Substitutions in a minibinder for DNA phosphorothioation-associated protein 4

Target, DNA phosphorothioation-associated protein 4 from Gammaproteobacteria: MSIEAKRLDDVRIRRPKQHDDLLLIFKQDKIFASNKNALVFAASLGFKKQQRQSFDESSEPIMLRIFDDNTDIPFIYSLALAETDDISMMTKNKFKEAVLIFEEYANGGLSYIRSVLDPATALVSLEAIISELDETNTEDMFKDW

Starting binder: RRRREIEEALRRFARALKSPPPSELEVLFLKRRIASPGIDERMRKKLEKKAEDLKERFEEFKEFLEEFQE

Co-folded model of the target and the binder:
């Protein structure tokens, strides 16, 4: 087992403390099954909107084992490559750097959601955001011929 | 030669994050839409297919990623 594999076992993914109330709403309203799912959604949205925000204060971090090896971990790596255009980000020894990018985009995505969210109808607001994103991309994919 | 092919595949996937909807957004949205009462059967089948395709894309990326890391 490599040293890189052992270091990955120790990785934890931080939650931006300023958005703890928003994450609680998402759980209480059953919008996301877990804080991990909410963070993955927020990071995707933050990247799409180009909203990356650093933060210092973390609430209780999430263990890496909670992230899905088949979808979530690949997403974190793919986001890091998309952000940096640096193929070395695909190495295990730079995974903590990829996690930082993910965390900051999740923070930015949560800030974006907060700016457009109606707390009384949070689910409807998120569905509208997703529906707008889905409607624009199918035709763009066919234009890459 | 094989290294360059893996790198190109990884880069192609990373570029797709900007063009199509983010796959996690679509997966979470589709799972909720599929479970909703009142969704018609034609729409449910379309959403199930799309969710399955997105999951397969990430599993393909994982295979290239693991090969790169070996």
């Amino acid at each position: 087992m490599s040293i890189e594999a052992k270091r990955l076992d120790d990785v934890r993914i931080r939650r931006p403390k300023q958005h703890d109330d928003l994450l609680l709403i998402f759980k209480q309203d059953k919008i996301f099954a877990s804080n991990k799912n909410a963070l993955v959604f927020a990071a995707s949205l933050g990247f799409k909107k180009q909203q990356r925000q650093s933060f210092d204060e973390s609430s209780e971090p999430i263990m890496l084992r909670i992230f899905d090896d088949n979808t979530d971990i690949p997403f974190i790596y793919s986001l890091a490559l998309a952000e940096t255009d640096d193929i070395s980000m695909m190495t295990k020894n730079k995974f903590k750097e990829a996690v930082l990018i993910f965390e900051e985009y999740a923070n930015g995505g949560l800030s974006y959601i907060r700016s457009v969210l109606d707390p009384a109808t949070a689910l409807v607001s998120l569905e509208a955001i997703i529906s707008e994103l889905d409607e624009t991309n199918t035709e763009d994919m066919f234009k890459d011929w | 030669r094989r290294r360059r092919e893996i790198e190109e595949a990884l880069r192609r996937f990373a570029r797709a994050l900007k063009s199509p909807p983010p796959s996690e957004l679509e997966v979470l949205f589709l799972k909720r839409r599929i479970a909703s009462p009142g969704i018609d059967e034609r729409m449910r089948k379309k959403l199930e297919k799309k969710a399955e395709d997105l999951k397969e894309r990430f599993e393909e990326f994982k295979e290239f990623l693991e090969e790169f890391q070996e």

All structures and binding outcomes here are predictions from modeled interfaces, and none was measured.

The first variant, F61W, was predicted to bind far worse than the starting design. In the binder's third helix, F61 had rested against P74, Y77 and S78 on a target helix. With tryptophan, the complex could not be modeled reliably. The larger indole may not have fitted the space available to a phenyl ring.

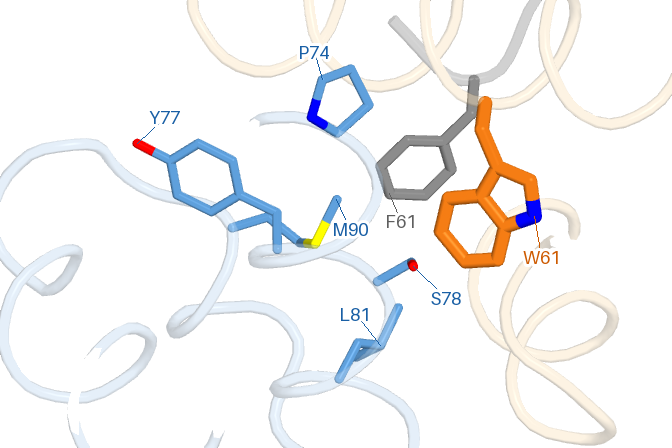
F61W near target P74, Y77 and S78, with the old side chain in gray, the new one in orange and target residues in blue. Throughout, dashed lines are the polar contacts of just the one model drawn; the text goes by what most predictions agree on, which may be fewer bonds.

F68Q, near the end of the same helix, gave a poorer predicted binder. The phenylalanine had covered target I87 and M90, whereas glutamine reached only M90. The binder shifted, and its A14 lost target L81 and A82. A polar amide was probably a weak replacement for a ring on this hydrophobic patch.

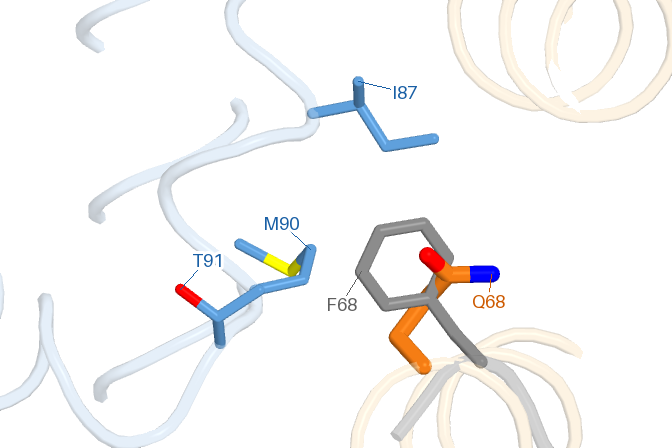
F68Q with target I87, M90 and T91.

The calculation strongly disfavored L65T. Binder L65, a turn before F68, had lain against target Y77 and M90, and the variant yielded no dependable placement of the binder. Threonine is shorter, more polar and less suited to a helix, and any of these differences could have contributed.

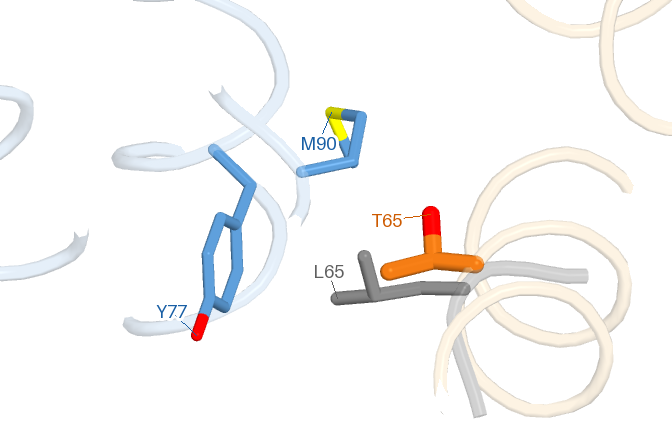
L65T beside target Y77 and M90.

L17N, in the first helix, left predicted binding about the same. The leucine had touched target F47, F75, S78 and L79, while asparagine kept no consistent contact. The binder settled differently, losing the salt bridge from its R11 to target D85 but forming others, from its E26 to target K48 and its R32 to target E127. These may have offset the loss, and the starting design remained the working design.

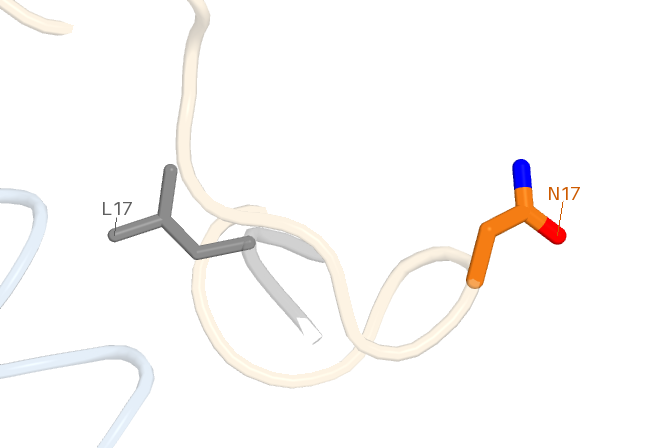
L17N with the old binder laid onto the new pose and no target residue close enough to draw.

With F58V, the binder was predicted to bind worse. F58, in the third helix, had met target T71 and F75, but valine only grazed target N70. The pose moved, and binder K62 lost its hydrogen bond to N70. The short, branched side chain apparently could not span the distance that the ring had.

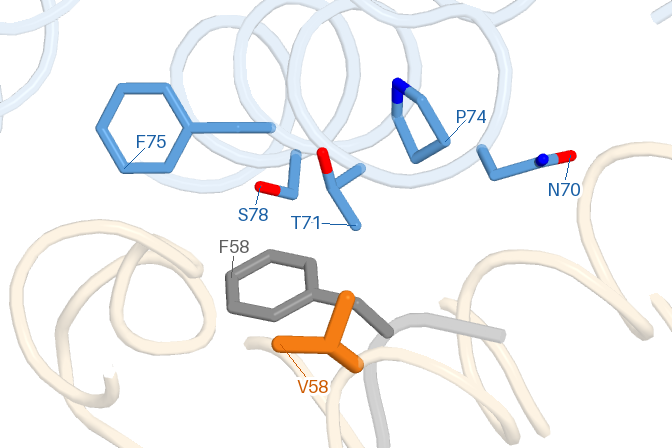
F58V among target N70, T71, P74 and F75.

The calculation was essentially indifferent to L17F. Like asparagine, phenylalanine held no lasting contact in place of the leucine's. The binder shifted so that its P20 met target F47 and F75, which L17 had touched before. Since both a polar and an aromatic replacement were tolerated, the leucine seemed dispensable despite its hydrophobic surroundings. It was nevertheless retained.

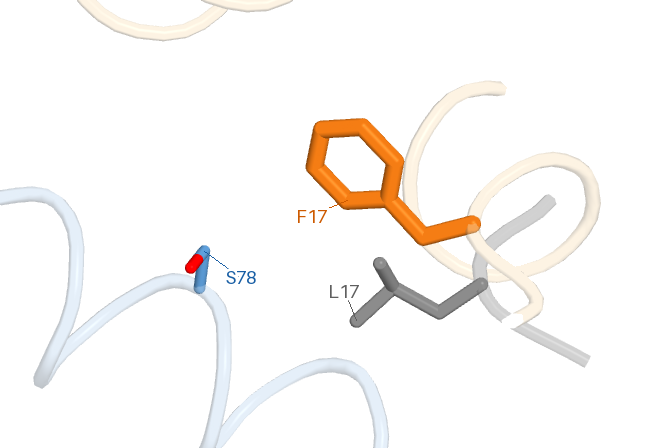
L17F near target S78, with the old binder laid onto the new pose.

P20N, in the loop after the first helix, was predicted to bind better and became the working design. The proline's backbone had accepted a hydrogen bond from target K48. Asparagine instead hydrogen-bonded to the backbone of target N137 and touched M141. As the pose adjusted, binder R12 reached target D144 and binder A16 reached F142. A more flexible loop with a polar side chain may have helped the binder engage the target's C-terminal tail.

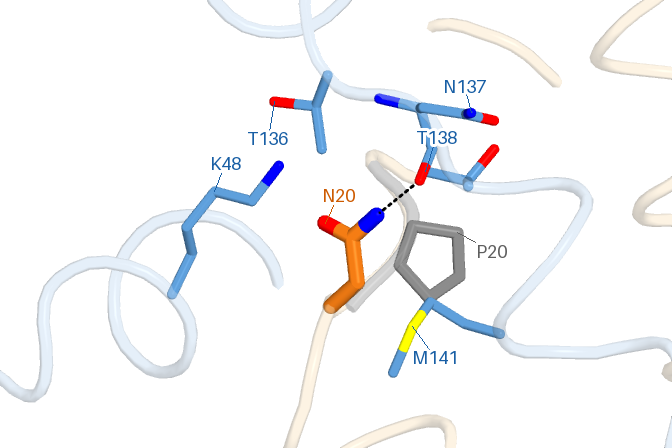
P20N with target K48, N137 and M141.

Against this new working design, K50R made no appreciable difference to predicted binding and was not kept. The lysine, in the third helix, had formed a salt bridge with target D134 and a hydrogen bond to its backbone. Arginine preserved the charge but made no stable contact. Either that pairing contributed little, or gains elsewhere, such as binder L17 meeting target F75, compensated.

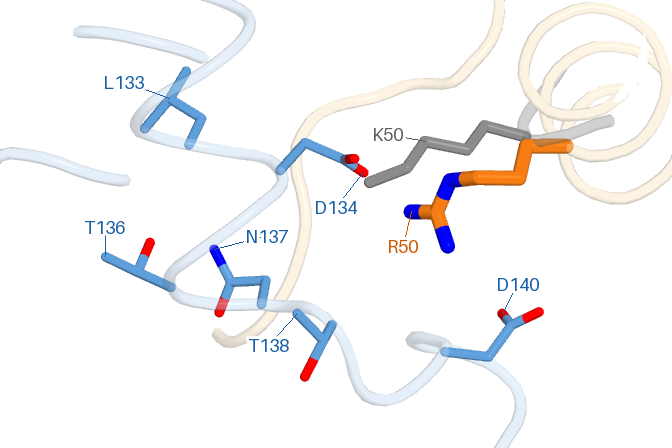
K50R near target L133, D134 and D140.

F61S produced a much poorer predicted binder. In the working design, F61 contacted target W145 in the tail as well as P74, Y77 and S78. Serine merely brushed P74 and S78, and the binder moved. Taken with the tryptophan result, this suggested a site needing substantial hydrophobic bulk but with limited room for more.

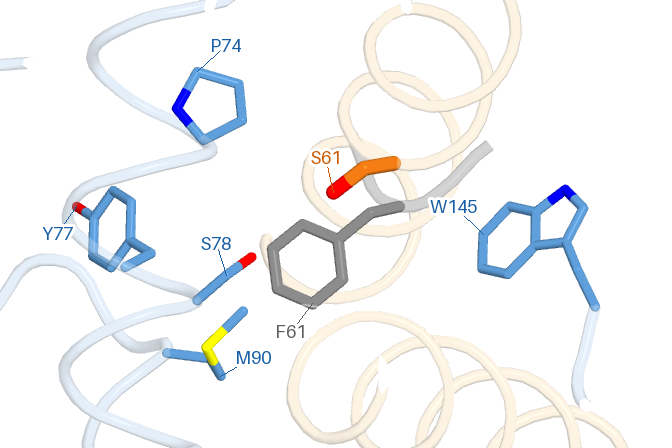
F61S with target P74, Y77, S78 and W145.

A16I was favored by the calculation and joined P20N in the working design. In the first helix, alanine had touched only target F142, while isoleucine reached M141, F142 and W145. Binder P22 also gained F142, and binder L25 gained target F75, although a hydrogen bond from binder E60 to W145 was lost. The larger aliphatic group probably gave the tail's hydrophobic side chains more surface to settle against.

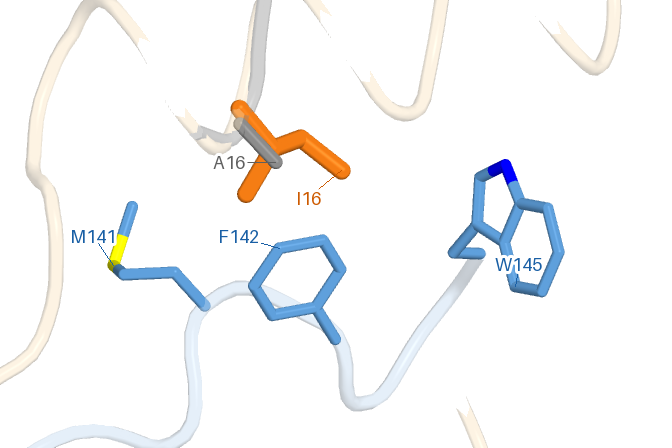
A16I against target M141, F142 and W145.

Predicted binding was far worse for S36K than for the updated working design. The serine, in a loop after the second helix, had sat against target E127 and hydrogen-bonded to it through the binder's backbone. Lysine might have been expected to pair with the glutamate, yet it had no persistent target contact. Distant contacts also disappeared, including that of binder F13 with target F142.

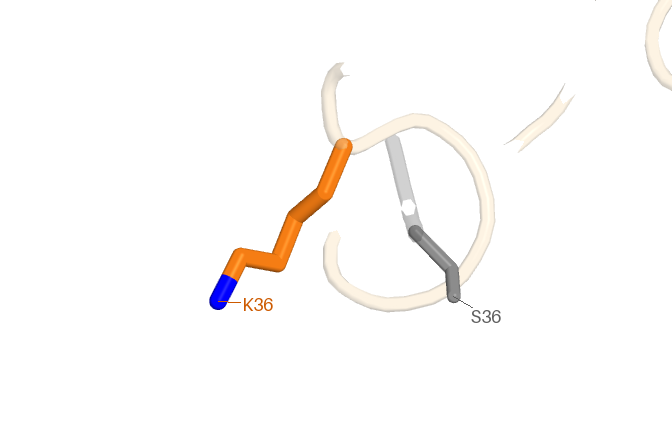
S36K with the old binder laid onto the new pose and no target residue within drawing range.

F68Y was strongly disfavored by the calculation. The ring still lay on target I87 and M90 but no longer reached T91, and binder P21 lost its backbone hydrogen bond to target K48. The added hydroxyl may have been hard to accommodate, consistent with the earlier result for polar glutamine, but the modest local change did not explain so large a drop.

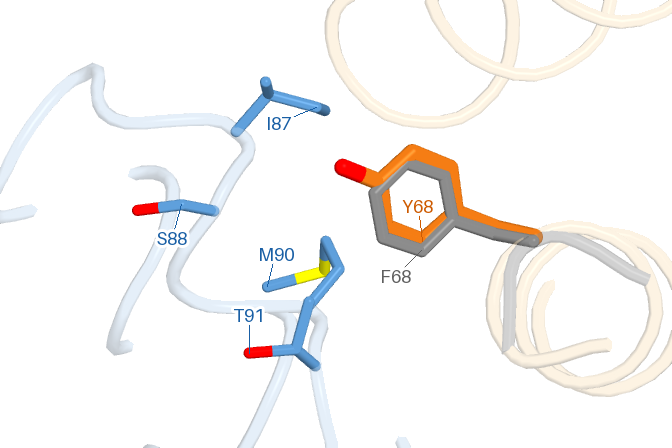
F68Y beside target I87, M90 and T91.

The S36N variant was predicted to bind much worse. Asparagine gave up the serine's contact and backbone hydrogen bond with target E127 and only skimmed target L123. The pose shifted, and binder E26 lost its contact with target S44 and its bond to the L45 backbone. Both replacements for S36 were larger and both lost E127, so the loop may have needed a small residue to approach closely.

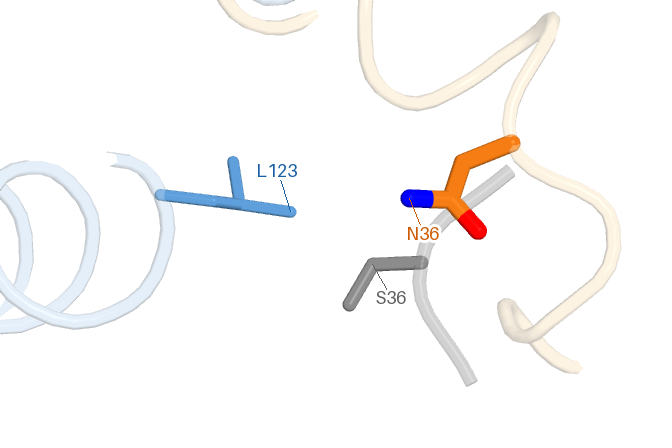
S36N near target L123, with the old binder laid onto the new pose.

F64I, in the third helix, was a poorer predicted binder. The phenylalanine had leaned on target W145, whereas isoleucine made no regular contact with the target, and binder F29 lost target S44 and F75. Hydrophobicity alone seemed insufficient here, perhaps because the tryptophan called for the reach and flat face of a ring.

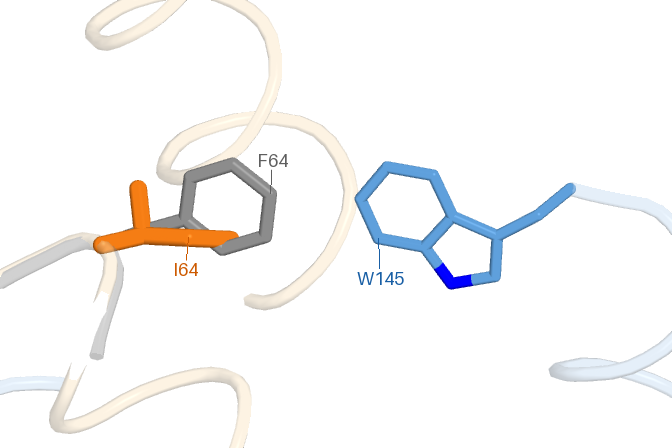
F64I next to target W145.

For P21A, the prediction was far worse binding. Alanine still touched target K48 but lost the hydrogen bond that the proline's backbone had made to it. Binder P22 also left target F142, and binder E26 left target S44 and the L45 backbone. Unlike its neighbor at position 20, this proline may have held the loop in a useful shape and so positioned the second helix.

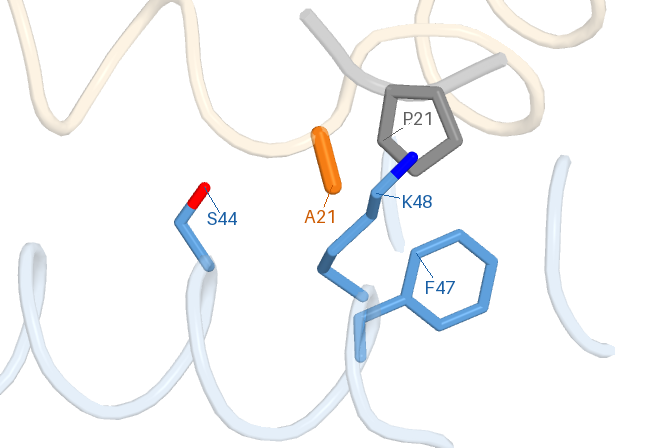
P21A with target S44, F47 and K48.

The calculation disfavored E26I. From the second helix, glutamate had lain along target F41, S44, L45, K48 and L133, hydrogen-bonding to S44 and the backbone of L45. Isoleucine touched only target I130, and binder N20 and P22 lost their contacts with the tail. Although the surroundings were partly hydrophobic, the site appeared to suit a flexible side chain with a tip that could accept hydrogen bonds.

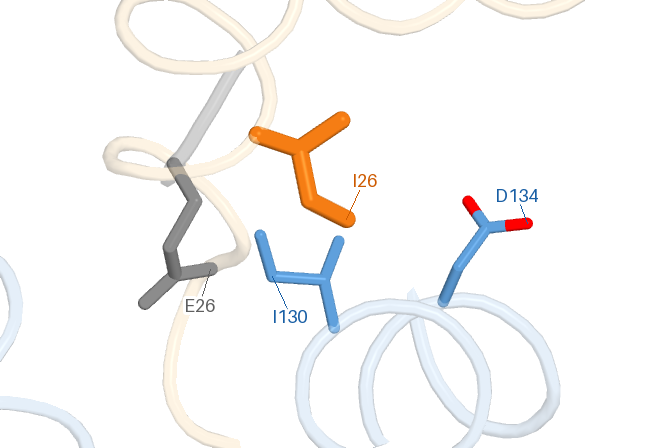
E26I near target I130 and D134, with the old binder laid onto the new pose.

The best design overall carried P20N and A16I. It was predicted to bind far better than the starting design, and its interface was modeled with confidence.

Final binder: RRRREIEEALRRFARILKSNPPSELEVLFLKRRIASPGIDERMRKKLEKKAEDLKERFEEFKEFLEEFQE

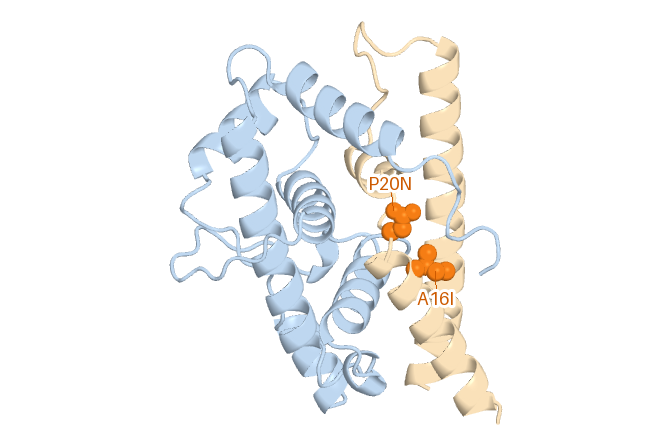
The whole final complex, with the target in pale blue, the binder in pale orange and the side chains that differ from the start as orange spheres.

Against this target, the predictions favored a hydrophobic face on the binder's third helix: F58 against target T71 and F75, F61 over P74 and S78, L65 against Y77 and M90, and F68 on I87 and M90. Smaller or more polar replacements fared worse, as did the larger rings of tryptophan at 61 and tyrosine at 68. The predictions also favored engaging the target's tail, with asparagine at binder position 20 beside M141, isoleucine at 16 against M141, F142 and W145, and phenylalanine at 64 against W145.

Elsewhere, they favored keeping binder P21 by target K48, the hydrogen-bonding E26 by target S44 and L45, and the small S36 by target E127. The changes to avoid there were replacing that proline with alanine, making position 26 aliphatic and enlarging position 36, even with a complementary charge. Binder positions 17 and 50 tolerated the substitutions tried, so an existing contact did not by itself mark a residue as necessary for predicted binding.